The target is a pentatricopeptide repeat-containing protein from Salvia splendens, possibly a single domain of it.

Target sequence: MKSIGYTPDCGTCNYLFLTLSKIGQFREAVEVLKGMGRAGCVPDCDSYEGLIAELSEARKVDAVAEVVREMM

Starting binder sequence: SPPVAKGMRQAAELKAKLKAGELTPKQTARGLVRTLRNFQREAGIVNRRIDFLEKFIIRLIKNPEVTKSDVIIAAELTYEILQNQ

Modelled complex:
Amino acid sequence: MKSIGYTPDCGTCNYLFLTLSKIGQFREAVEVLKGMGRAGCVPDCDSYEGLIAELSEARKVDAVAEVVREMM
Amino acid sequence: SPPVAKGMRQAAELKAKLKAGELTPKQTARGLVRTLRNFQREAGIVNRRIDFLEKFIIRLIKNPEVTKSDVIIAAELTYEILQNQ
Repeated sequence: MKSIGYTPDCGTCNYLFLTLSKIGQFREAVEVLKGMGRAGCVPDCDSYEGLIAELSEARKVDAVAEVVREMM
Repeated sequence: SPPVAKGMRQAAELKAKLKAGELTPKQTARGLVRTLRNFQREAGIVNRRIDFLEKFIIRLIKNPEVTKSDVIIAAELTYEILQNQ
């Protein structure tokens, strides 16, 4: 189990991921997503869809590719 | 899996034609959407990840500034997502 105060749980990571995406911190959002994958956390599908939509609107096609590959 | 192999071949052919100048970026993107839709129909698969990729590619089609590089990435993603089926 995660230690209190040192390792956020998957729900906290998913919230951070969505928040960073919405405020336009896309590099940080992608890094959180990758960290979630390494920790065995699976973001929900709506979180992926939201990020892809934001990245697509911002024309960050390389970032979309990173996100889609994380889904695989 | 015949539908997987067919879809992967189509994605690769679209990418090659785009690189050869035989297709425009938008023509290629439309072909990739058709490839994903045909795959889901022929394989009898409902896959949310394929739906997300399709939506992304449709946004590329609607984008007047879409580039050849954007669509090469889309083709590679199409090939890869089918390969993981």

All structures and binding outcomes here are computed predictions, and none has been measured in an experiment.

Q: Binder Glu65 sits in a loop and forms a salt bridge with target Arg59. What does Glu65→Asp do?

A: Predicted binding is essentially unchanged, so the starting design remains the baseline, the best design so far and the one each mutant is made from and compared with. The shorter Asp hardly reaches target Arg59, while binder Phe52 gains a contact with target Ile52. The loop salt bridge may contribute little.

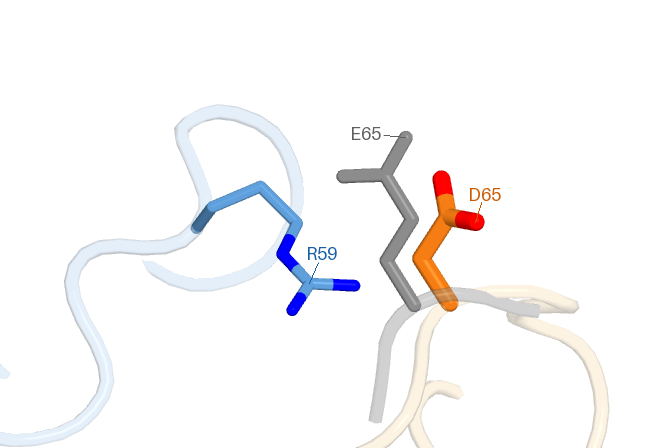
Glu65→Asp beside target Arg59, with the old side chain in gray, the new one in orange and the target residue in blue. Here and below, any dashes link polar atoms that lie close in one sampled model; the description keeps to bonds found in a majority of the models.

Q: Asp70, on binder helix 4, rests against target Val61. How does Asp70→Leu fare?

A: It comes out behind in the prediction, and the binder can no longer be placed reliably on the target. Leucine might seem a natural partner for valine, but the lost negative charge may matter more than added hydrophobic surface.

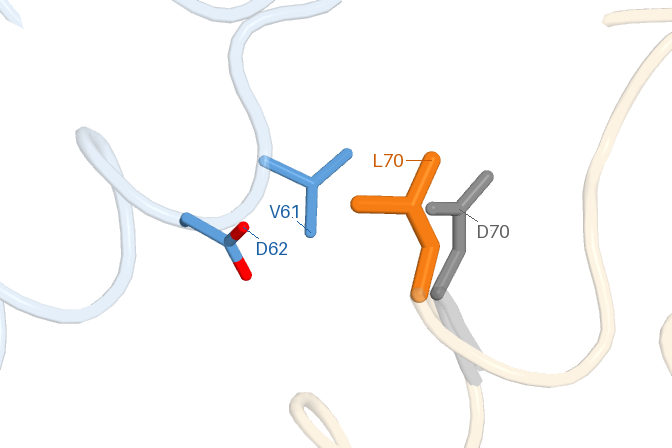
Asp70→Leu, overlaid on the earlier design's pose, with target Val61 and Asp62.

Q: Binder Glu76, also on helix 4, only grazes target Arg69. What follows from Glu76→Asn?

A: Predicted affinity falls. The binding arrangement becomes uncertain, leaving no new contacts to interpret. An acid near target Arg69 may provide useful attraction even without close contact.

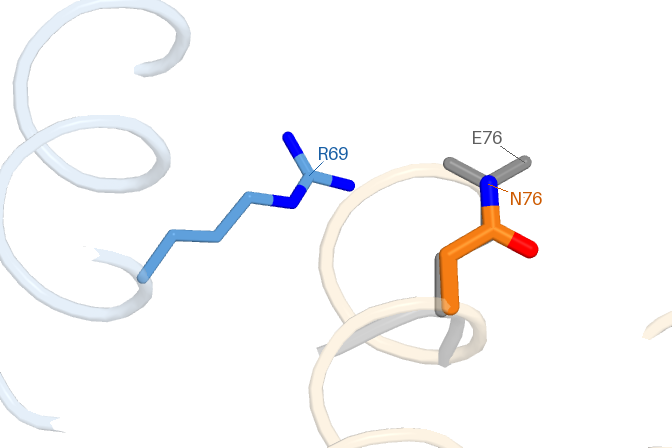
Glu76→Asn near target Arg69.

Q: What about Asp70→Asn, at the binder position that touches target Val61?

A: This substitution is expected to hurt, and the modelled complex is poorly defined. Asn is nearly the same size and shape as Asp but neutral, which points to charge as the useful feature here.

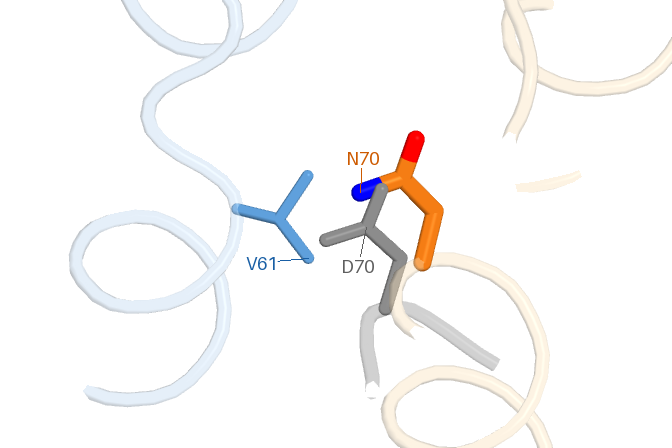
Asp70→Asn next to target Val61.

Q: Near the end of helix 4, binder Ile81 lies against target Met72. What is the effect of Ile81→Met?

A: It is predicted to strengthen binding, and this mutant becomes the baseline. Met81 still meets target Met72, so the contacts alone do not explain the gain. A flexible, unbranched chain may fit this surface better, and methionine generally suits a helix better than isoleucine does.

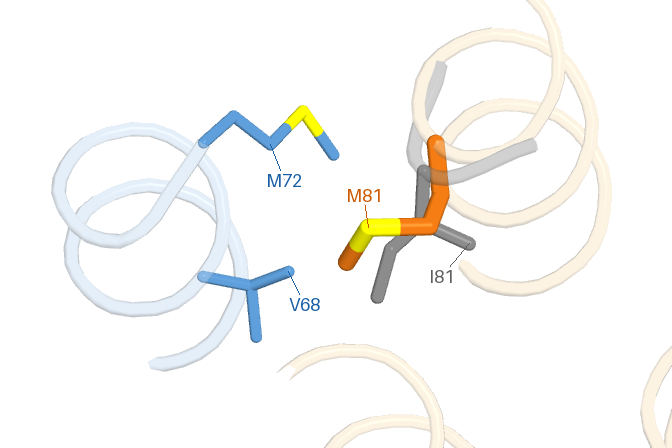
Ile81→Met with target Val68 and Met72.

Q: Glu80 on binder helix 4 makes a salt bridge with target Arg69 and leans on target Met72. How does Glu80→Ser compare?

A: Predicted binding is greatly reduced, with no dependable placement of the binder. Serine is short and uncharged, so it probably can neither pair with the arginine nor cover the methionine.

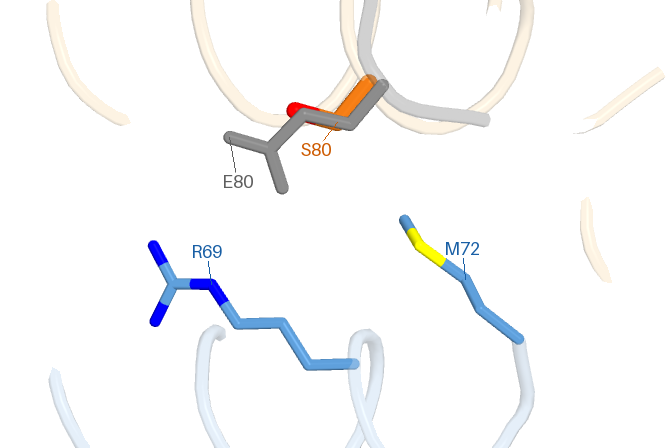
Glu80→Ser with target Arg69 and Met72.

Q: On helix 3, binder Arg48 touches target Cys45. What happens when Arg48→Glu reverses its charge?

A: The mutant comes out behind in the prediction, although Glu48 keeps the contact with target Cys45. A likely cause is repulsion from the nearby target acids Asp46 and Glu49, which would favor a positive neighbor.

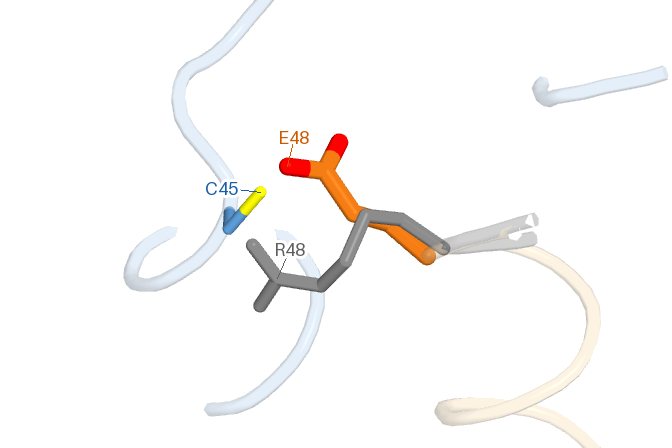
Arg48→Glu beside target Cys45.

Q: Binder Asp70 still sits against target Val61. What does Asp70→Glu do?

A: Predicted affinity stays about level, and the baseline keeps Asp70. Glu70 holds the Val61 contact and adds a salt bridge to target Arg59, which binder Asn63 now touches too. Since either acid serves while Leu and Asn fall short, negative charge seems to matter more than these extra contacts.

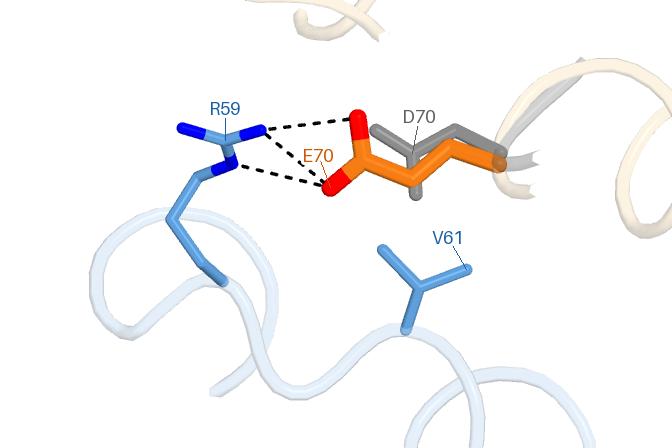
Asp70→Glu with target Arg59 and Val61.

Q: Binder Glu76 makes only glancing contact with target Arg69. How does Glu76→Tyr turn out?

A: It is predicted to weaken binding severely, and no trustworthy arrangement of the complex emerges. Like Asn, tyrosine removes the negative charge, and its bulky ring may be an added burden beside the arginine.

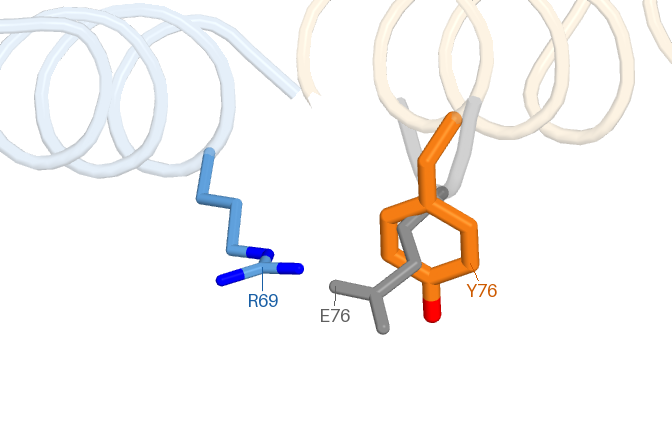
Glu76→Tyr near target Arg69.

Q: Binder Met81 is nestled against target Met72. What comes of Met81→Leu?

A: Predicted affinity falls steeply, and the binder's position becomes uncertain. Hydrophobicity alone appears insufficient here. Both branched residues, Ile and Leu, trail Met, suggesting that the site favors its reach and flexibility.

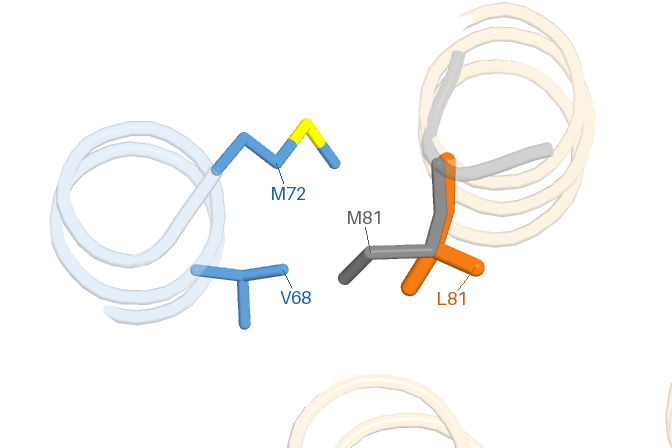
Met81→Leu with target Val68 and Met72.

Q: Gly7, in binder helix 1, has no consistent contact with the target. What is the result of Gly7→Ala?

A: Predicted binding is much the same, so Gly7 stays. Ala7 has no lasting target contact either, though elsewhere binder Asn63 comes against target Arg59. Alanine usually stabilizes a helix relative to glycine, but any such effect does not show in this outcome.

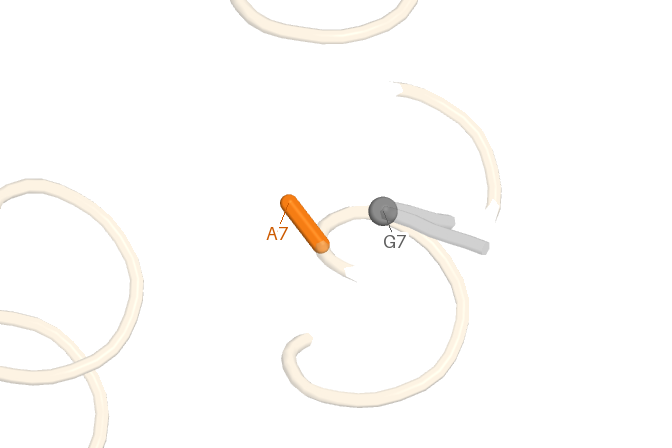
Gly7→Ala, with no target residue close enough to be drawn.

Q: Binder Arg49, on helix 3, lies against target Met71 and hydrogen bonds to its backbone. What does Arg49→Lys do?

A: The mutant comes out ahead in the prediction, and Lys49 joins Met81 in the baseline. Lysine keeps both the packing and the hydrogen bond, so the contacts offer no clear explanation. Its smaller charged tip may simply fit more easily against the target backbone.

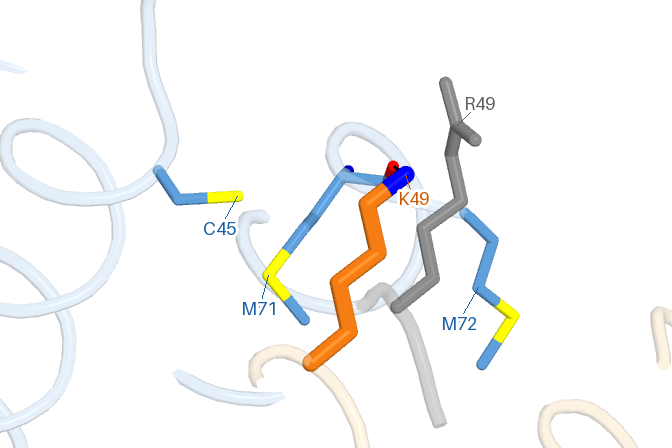
Arg49→Lys with target Cys45, Met71 and Met72.

Q: Binder Lys49 now supplies that packing and backbone hydrogen bond at target Met71. How does Lys49→Phe fare?

A: Predicted binding is reduced. Phe49 still touches target Met71 but cannot donate the hydrogen bond that Arg and Lys both make, a plausible reason for the drop. Other shifts may contribute: binder Glu76 loses the salt bridge it makes with target Arg69 in the current baseline, and binder Phe52 picks up target Ile52.

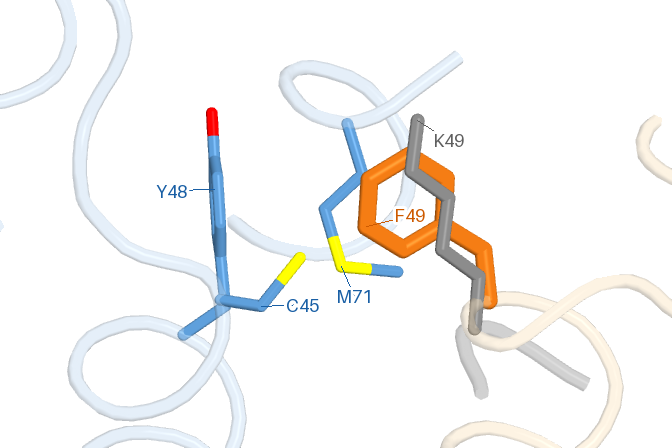
Lys49→Phe with target Cys45, Tyr48 and Met71.

Q: With binder Glu76 forming a salt bridge to target Arg69, what is the effect of Glu76→Asp?

A: The two designs are roughly tied in the prediction, and Glu76 is retained. Asp76 scarcely reaches the arginine, yet avoids the penalty seen with Asn and Tyr. This suggests that a nearby negative charge counts for more than a close salt bridge.

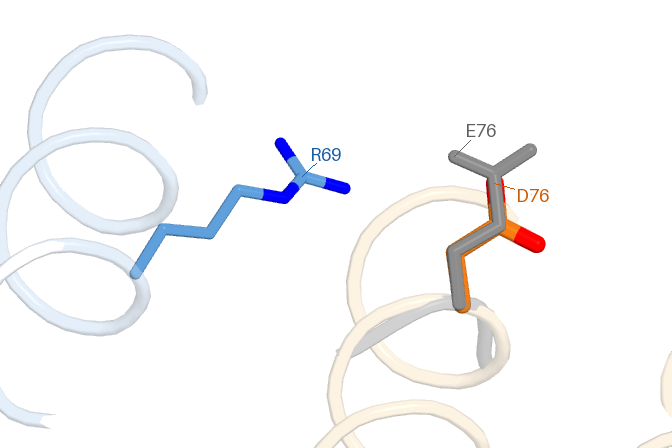
Glu76→Asp near target Arg69.

Q: The binder's own Arg59, on helix 3, contacts target Ala53 and forms a salt bridge with target Glu57. What about Arg59→Val?

A: There is no clear change in predicted affinity, and the substitution is not carried forward. Val59 rests against target Ser56 and Glu57, while binder Phe52 gains target Ile52 and binder Phe56 gains target Ser56. The new packing may offset the lost salt bridge, or that bridge may be worth little.

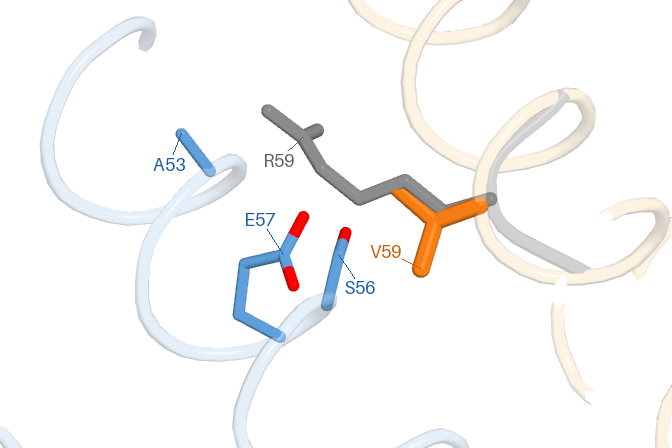
Arg59→Val with target Ala53, Ser56 and Glu57.

Q: Binder Glu80 pairs with target Arg69 and touches target Met72. What follows from Glu80→Leu?

A: This is expected to hurt badly, and the binder finds no well-defined position. Leucine has more bulk than serine to offer the methionine, yet both fall far behind. What they share is the loss of the acid, which implicates the pairing with target Arg69.

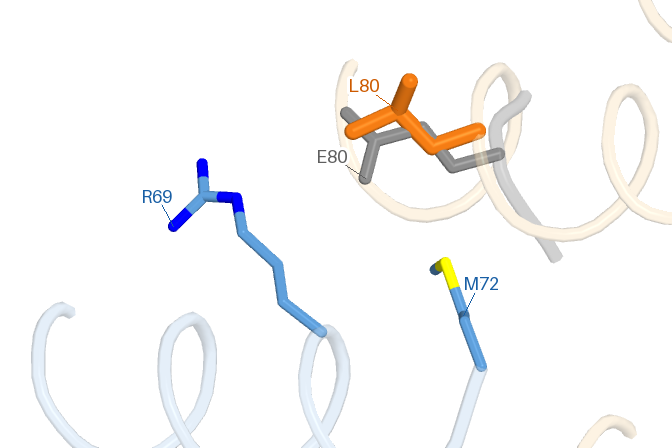
Glu80→Leu with target Arg69 and Met72.

Q: Phe56 on binder helix 3 sits against target Val61 and Val64. How does Phe56→Tyr compare?

A: It comes out far behind in the prediction. Tyr56 keeps target Val64 but leaves Val61, touching target Ile52 and Ser56 instead. Salt bridges are also lost from binder Arg48 to target Glu49 and from binder Glu76 to target Arg69. The added hydroxyl is probably hard to accommodate on this nonpolar patch, shifting the ring and disturbing the wider interface.

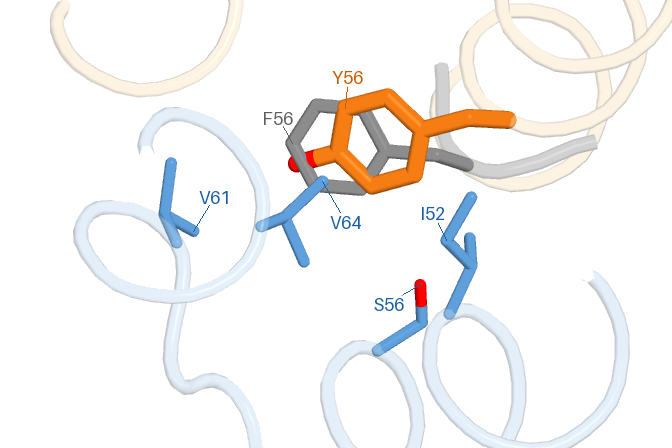
Phe56→Tyr with target Ile52, Ser56, Val61 and Val64.

Q: Binder Phe52, on helix 3, contacts target Cys45, Glu49 and Met71. What does Phe52→Ile do?

A: Predicted affinity rises, and this mutant becomes the baseline. The binder's new Ile52 keeps the same partners, and binder Lys49 now also reaches target Cys45. A smaller hydrophobic side chain may let helix 3 settle more snugly.

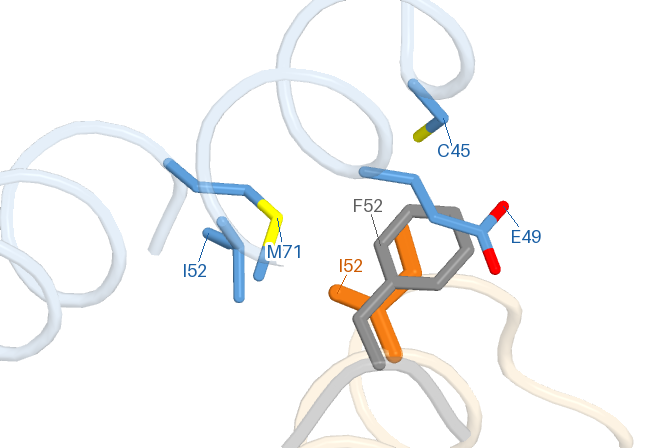
Binder Phe52→Ile with target Cys45, Glu49, Ile52 and Met71.

Q: Which design is best overall?

A: It is the one carrying Arg49→Lys + Phe52→Ile + Ile81→Met, whose predicted binding is greatly improved over the start and whose interface is modelled with confidence.

Its sequence: SPPVAKGMRQAAELKAKLKAGELTPKQTARGLVRTLRNFQREAGIVNRKIDILEKFIIRLIKNPEVTKSDVIIAAELTYEMLQNQ

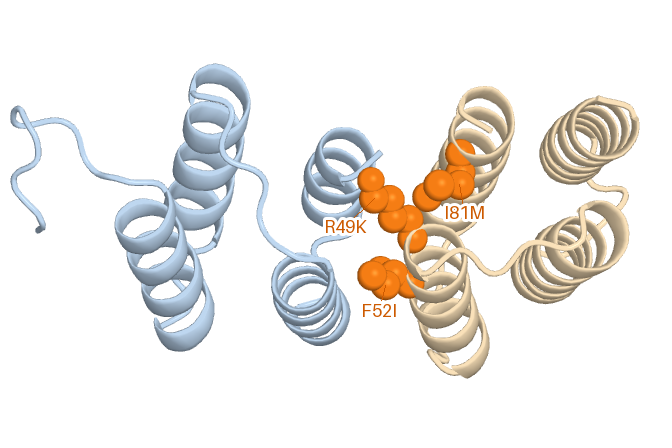
The whole final complex, with the target in pale blue, the binder in pale orange and the side chains that differ from the start as orange spheres.

Q: What does this target want from a binder?

A: The predictions favor closely fitted hydrophobic side chains on binder helices 3 and 4. Ile is preferred to Phe at binder position 52, against target Cys45 and Met71. Phe is preferred to Tyr at 56, against target Val61 and Val64, and Met to either branched residue at 81, against target Met72. Binder Ile73 and Leu77 complete this surface by covering target Val61, Ala65, Val68 and Arg69, though no mutant tests them.

Around that core, the predictions favor complementary polar groups. Helix 4 does best with acids at 70, 76 and 80, near target Arg59 and Arg69, with Asp or Glu serving at the first two. On helix 3, binder Arg48 pairs with target Asp46 and Glu49, the untested binder Lys55 also pairs with target Glu49, and binder Lys49 hydrogen bonds to the backbone of target Met71. Binder positions 7, 59 and 65 tolerate the substitutions tried.

The binder changes to avoid, according to the predictions, are neutralizing those helix 4 acids, reversing the charge at 48, removing the hydrogen bond donor at 49, adding a hydroxyl to the ring at 56 and placing a branched side chain at 81.